An alanine near the end of a short helix marked the site, its small side chain set among leucines beside a group of hydrophobic strands. The target was V-type ATP synthase subunit F from Chloroflexota, and the design was a helical minibinder of 67 residues. All structures and outcomes came from computation, and none was measured experimentally.

Target sequence: MSASSIRNMEIAVIGDLELVSALRLAGLRKTYTVQSERHAADDIRKALSECMSDPEVGVVVMLEEFAEMADDAVSHYRQSKSVLPVIVQVPSKRGTRHPDVVAYYKQFSREYLGFDIEL

Starting binder: QDIDEETRKELKEYFKNNPDAKIWLKPVAQILLDEVEKFMKTIKGRKGSMSSLKRHLSNLEKIVFSQ

Computed backbone of the complex, before any changes:
Amino acid sequence: MSASSIRNMEIAVIGDLELVSALRLAGLRKTYTVQSERHAADDIRKALSECMSDPEVGVVVMLEEFAEMADDAVSHYRQSKSVLPVIVQVPSKRGTRHPDVVAYYKQFSREYLGFDIEL
Amino acid sequence: QDIDEETRKELKEYFKNNPDAKIWLKPVAQILLDEVEKFMKTIKGRKGSMSSLKRHLSNLEKIVFSQ
Repeated sequence: MSASSIRNMEIAVIGDLELVSALRLAGLRKTYTVQSERHAADDIRKALSECMSDPEVGVVVMLEEFAEMADDAVSHYRQSKSVLPVIVQVPSKRGTRHPDVVAYYKQFSREYLGFDIEL
Repeated sequence: QDIDEETRKELKEYFKNNPDAKIWLKPVAQILLDEVEKFMKTIKGRKGSMSSLKRHLSNLEKIVFSQ
């Protein structure tokens, strides 16, 4: 009877306009757009709380910067030892640490500096 | 399953107006694909519809990696 009940797993997005706009085009419907700099941390905490209480949400995608801004809420969730939802942190357009970002910085270096940087 | 025609037109317009978006979205998609696959292995044996997750990830992969 237990946790083996059937449910529809959705991906929720907590991001800026750019992340949300892109992922909505992929069909993700549970999106939370945070645009206010002054209220960003509170908006992020609210969005995360709504995702955690939504039984249809299995994955939350959020910006790394947002997770840092609401570290208390992310830490509280991790202490709960819940399996769902899984929080996946992704880079923003400006702050990615992924290998493709290295290629992106090489392209910008060529435009600004006139030579490739070696990485 | 497949993205409908109206959505496809919106996607084409989006990437036309945001040509650098794929540079940023590739690592986003790679992270999502990897983490959701790990998540699905973790919940192996649980009852739950994963078709929505797989459909969303397939759409994301098509958007970001197809040419």

Binder helix 1 rested against target L25. Helix 2 ran from target E18, L19 and A22 across the strand valines V59, V61, V86, V88 and V90. The following loop made a backbone hydrogen bond with target M9, and helix 3 covered target I11, L23 and that alanine, A26.

The replacement E35→R, in helix 2, left predicted affinity about the same and was not kept. Either side chain lay against target V88, suggesting that the aliphatic stem mattered more than the charge. The binder shifted, and its W24 lost hydrogen bonds to the target backbone.

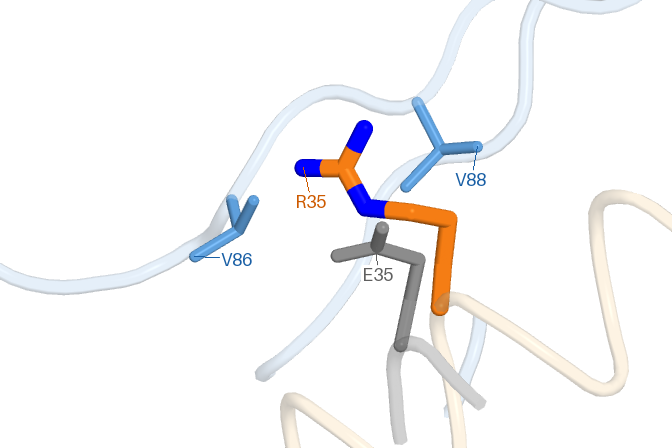
E35→R beside target V86 and V88, with the old side chain gray, the new one orange and target residues blue. Only one of the repeated predictions is pictured each time, with dashes for its possible hydrogen bonds; the text goes by what most predictions agree on, which may be fewer bonds.

F39→L, further along helix 2, was computed to be neutral, so the parent sequence stood. Phenylalanine had touched target L84 and V86, whereas leucine, in a shifted pose, reached only L84. The ring seemed dispensable.

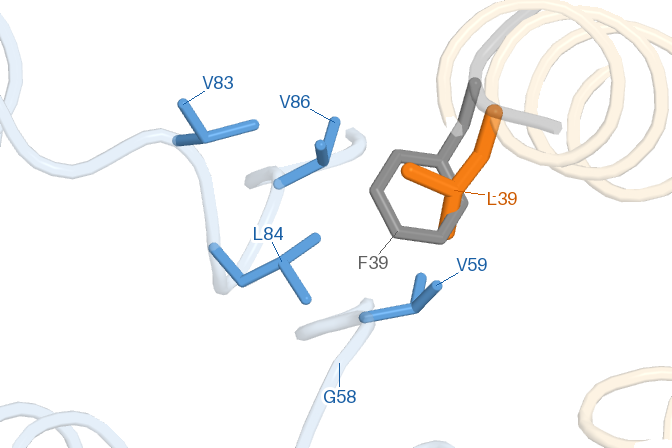
F39→L with target V59, L84 and V86.

The helix 2 variant L25→V was far less likely to bind, by the model. The binder's leucine had rested on target A22, and with valine no reliable complex emerged. A shorter, β-branched side chain may have failed to reach the small alanine.

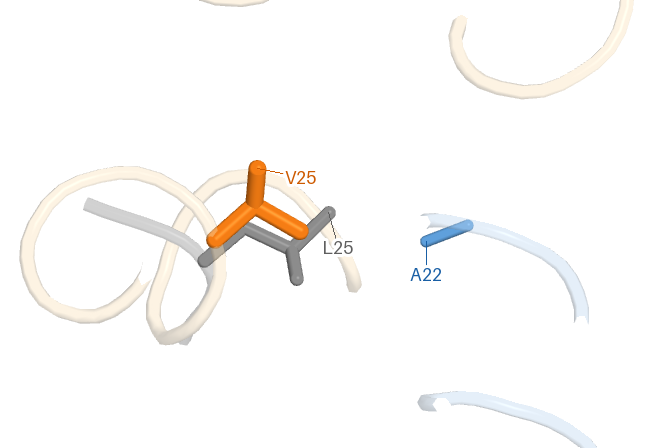
Binder L25→V opposite target A22.

With L60→D in helix 3, predicted affinity fell steeply. Leucine had covered target L23 and A26, and the variant could not be placed with confidence, probably because burying a carboxylate there was too costly.

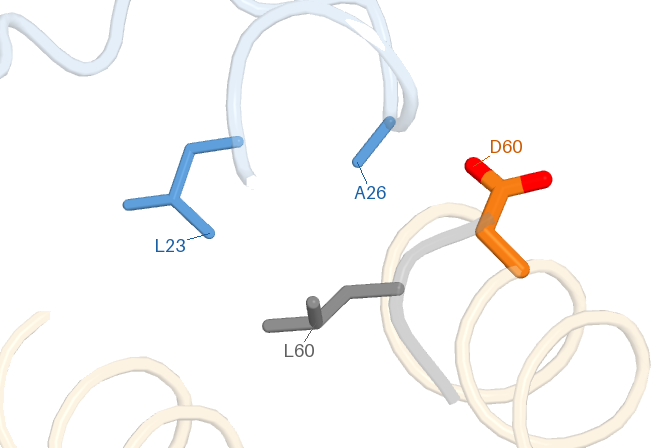
L60→D laid onto the parent pose, with target L23 and A26.

I31→E, in helix 2, was computed to be strongly unfavorable. Isoleucine had packed against target V90, while glutamate left the binding mode uncertain. A valine surface presumably offered nothing to compensate for stripping water from the charge.

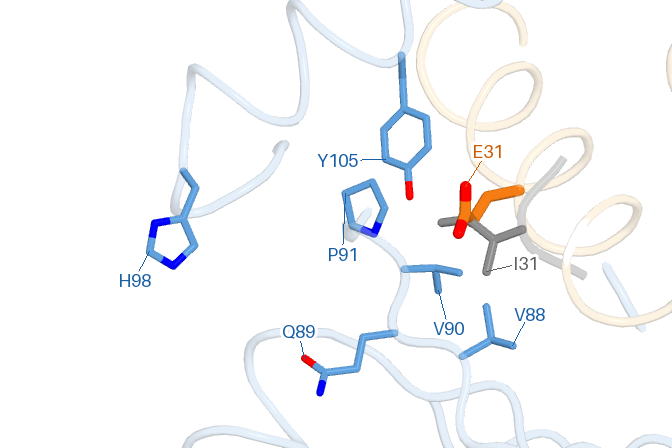
I31→E near target V88, V90 and P91.

At the same position, I31→P was predicted to bind much more weakly, again without a dependable pose. Proline lacks an amide hydrogen and may have distorted the helix as well as giving up the packing on target V90.

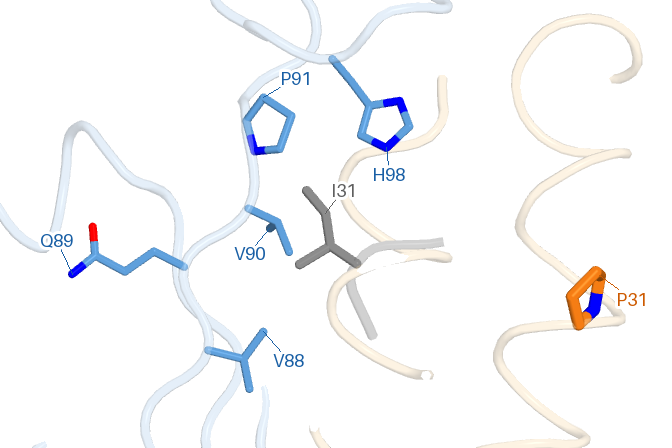
I31→P superposed on the parent pose, near target V88, V90 and P91.

Predicted affinity rose with F39→N, which became the parent sequence. Asparagine retained target V86 but released L84. Elsewhere, binder V28, T42 and S49 gained contacts with target L19, V83 and N8, respectively, while binder W24 lost its hydrogen bonds to target P91 and S92. Since leucine had brought no gain, polarity or shape may have helped more than smaller size alone.

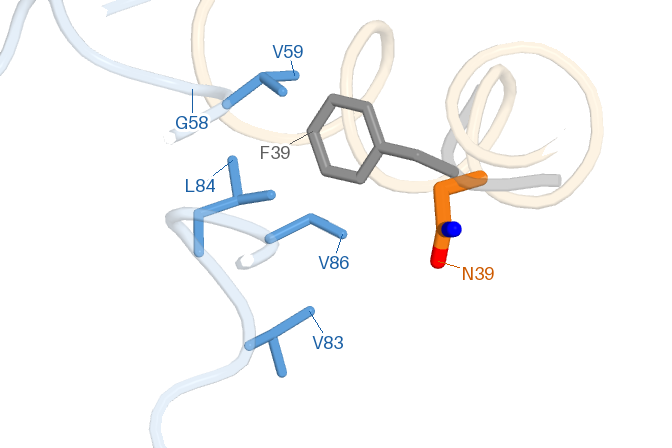
F39→N with target V83, L84 and V86.

On this background, W24→Y, early in helix 2, was less likely to bind, by the model. Tryptophan had spanned target E18, L19 and K93, and tyrosine yielded no trustworthy arrangement. Its smaller ring perhaps bridged that helix and loop less well.

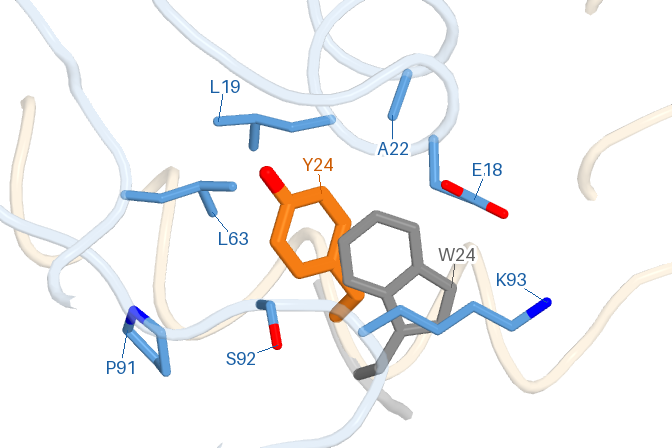
W24→Y on the parent pose, with target E18, L19 and K93.

L60→M was predicted to bind far more weakly. Leucine's packing on target L23 and A26 gave way to an ill-defined complex. Taken with the aspartate result, this suggested that the position needed leucine's branched shape as well as its hydrophobicity.

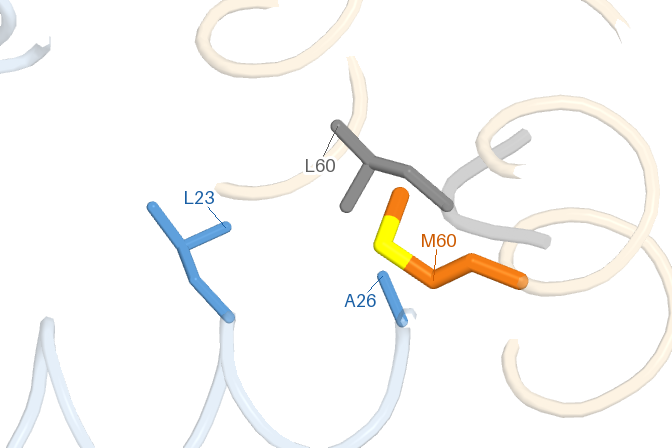
L60→M overlaid on the parent pose, beside target L23 and A26.

I31→V made little difference to predicted affinity and was not carried forward. Isoleucine now touched target V90 and P91, and valine held only V90. Unlike glutamate or proline, it apparently preserved the nonpolar contact that mattered.

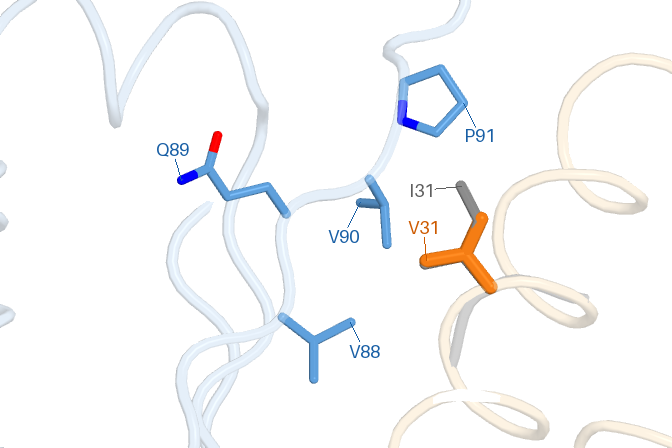
I31→V against target V88 through P91.

In helix 3, N59→D was computed to be highly unfavorable. Asparagine had packed against target A26 and hydrogen-bonded to its backbone, whereas the variant had no reliable placement. An aspartate side chain cannot donate that bond and would probably have faced a carbonyl oxygen with its negative charge.

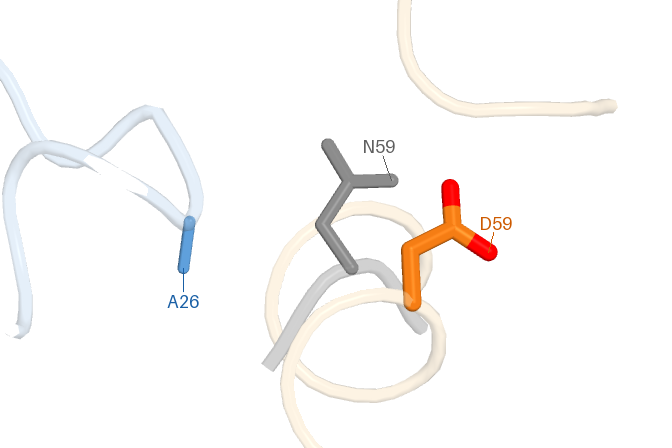
N59→D laid onto the parent pose, next to target A26.

Predicted affinity fell sharply with L32→Q, in the middle of helix 2. Leucine had sat on target V61 and V88, and glutamine left the pose unresolved. Its amide likely lacked hydrogen-bond partners among the valines.

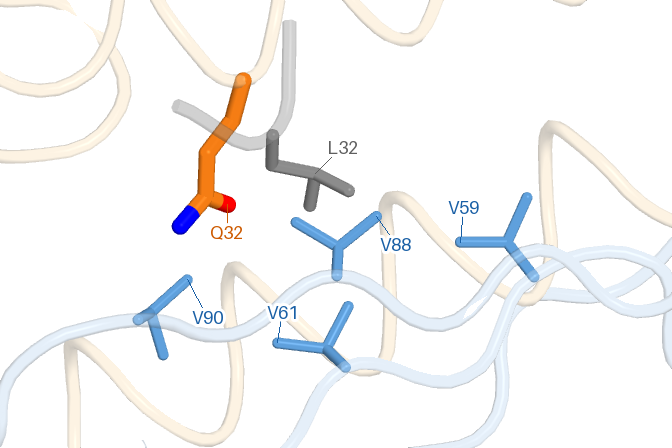
L32→Q on the parent pose, with target V59, V61, V88 and V90.

The helix 3 replacement H56→F was predicted to bind more tightly and was kept. Histidine had touched target G27 and L28, with a hydrogen bond to the G27 backbone. Phenylalanine gave up that bond but contacted target I11, L23, A26 and L28, a hydrophobic group that plausibly suited a nonpolar ring. Binder Y14 also gained a hydrogen bond to the target E18 backbone, while binder S52 lost one to target E10.

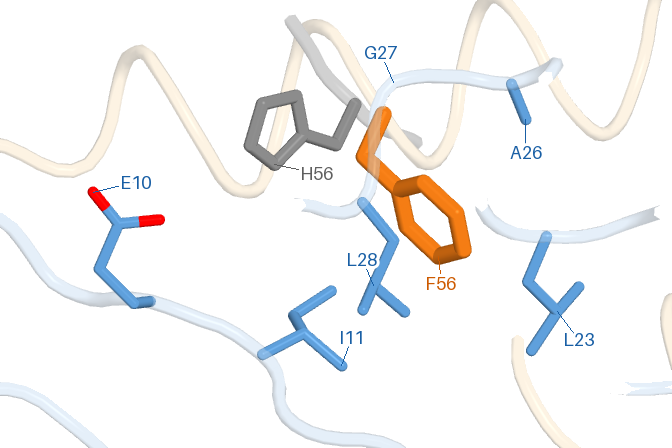
H56→F among target I11, L23, A26 and L28.

A turn earlier, L53→I was computed to be favorable and joined the parent sequence. Isoleucine retained leucine's contacts with target M9 and I11 and added target E10, perhaps fitting the strand more closely. Binder I43 gained target V59, and binder K47 paired its backbone with target R7, although some helix 2 packing on target L84, V88 and P91 was lost.

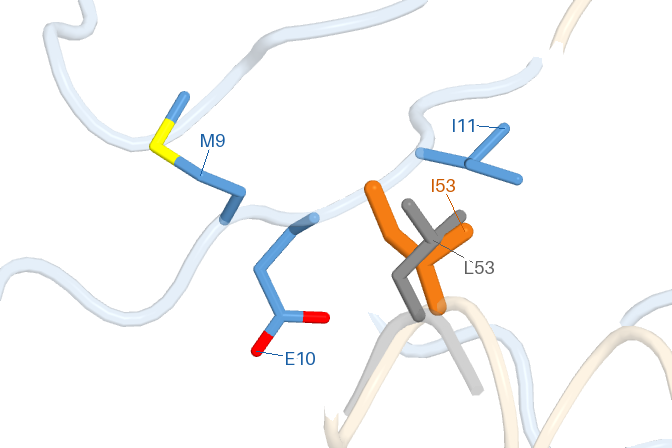
L53→I with target M9, E10 and I11, the old binder laid onto the new pose.

R46→L, in the loop between helices 2 and 3, was much less likely to bind, by the model. Neither residue made a persistent contact with the target, so direct contacts did not explain the result. Farther off, binder P27 and V28 lost target P91 and L19, respectively.

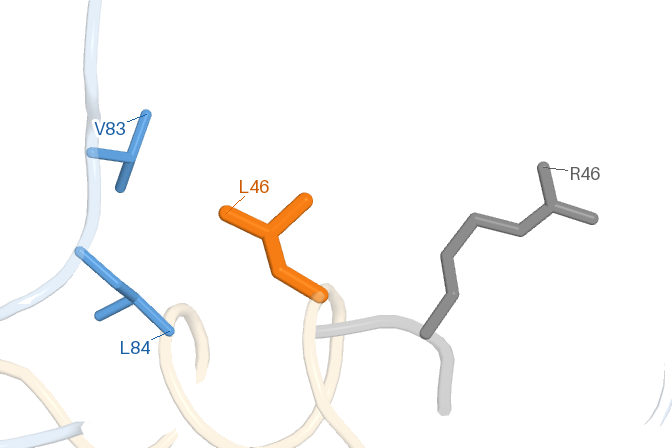
R46→L near target V83 and L84, the old binder superposed on the new pose.

With binder L25→W, predicted affinity fell a long way. Tryptophan still met target A22, but the binder moved, gaining some contacts while its P27, V28 and I43 lost target P91, L19 and M9, respectively. Given the valine result, this space seemed sized for leucine.

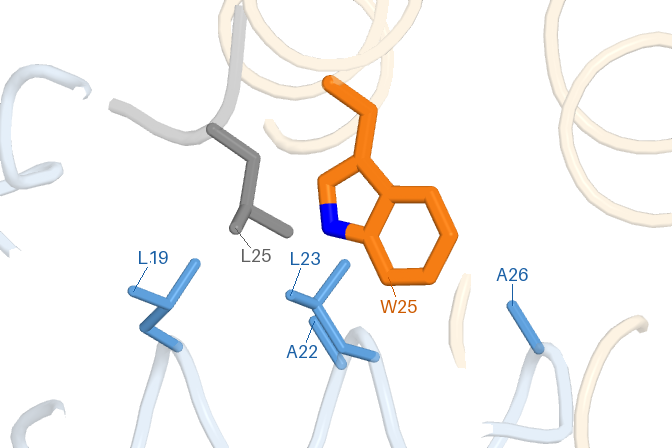
Binder L25→W with target L19, A22, L23 and A26.

The helix 2 variant Q30→K was predicted to bind about as tightly as the parent sequence, which was retained. Glutamine had only grazed target S109 and L113, whereas lysine lay against target F108 and formed a salt bridge with target E111. The cost of desolvating and ordering that pair may have offset its attraction.

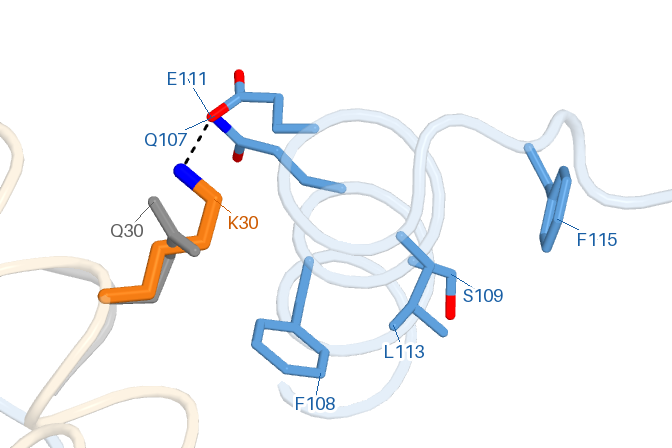
Q30→K beside target F108, S109, E111 and L113.

I63→R, late in helix 3, was computed to be very unfavorable. Isoleucine had covered target A26, but arginine lay on target L25 instead, and binder V28 and I43 lost target L19 and V59, respectively. A long, charged side chain was probably a poor cover for the alanine.

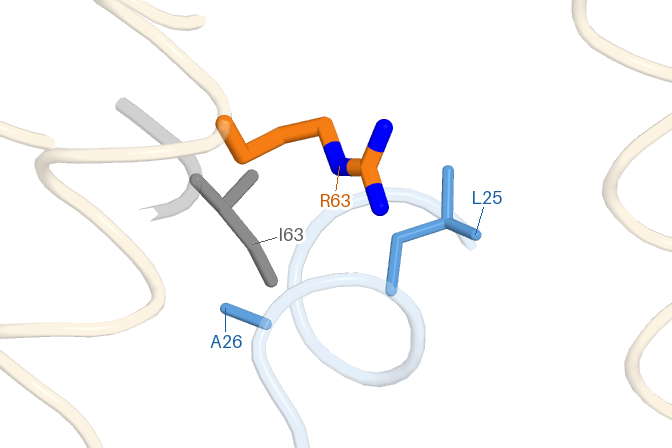
I63→R with target L25 and A26.

The best design combined F39→N, H56→F and L53→I, and was predicted to bind far more tightly than the start, with a confidently modelled interface.

Final binder: QDIDEETRKELKEYFKNNPDAKIWLKPVAQILLDEVEKNMKTIKGRKGSMSSIKRFLSNLEKIVFSQ

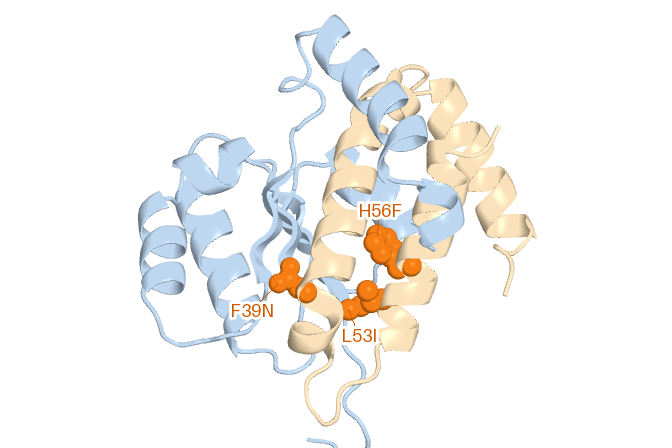
The final complex, with the target pale blue, the binder pale orange and side chains that differ from the start as orange spheres.

The predictions favored close nonpolar packing around target I11, L23 and A26, supplied by binder I53, F56, L60 and I63, with binder N59 donating a hydrogen bond to the target backbone. Along binder helix 2, they favored tryptophan at 24, leucine at 25 against target A22, isoleucine or valine at 31 against target V90, and leucine at 32 against target V61. Asparagine was preferred to the hydrophobic residues tried at binder position 39, while positions 30 and 35 accepted positive charge without benefit.

The changes to avoid in the binder, by the model, were charge at 31, 59, 60 or 63, a polar side chain at 32, proline at 31, and leucine in place of the loop's R46. Hydrophobicity alone was not enough, since both a smaller and a larger residue at 25, and even methionine at 60, sharply lowered predicted affinity.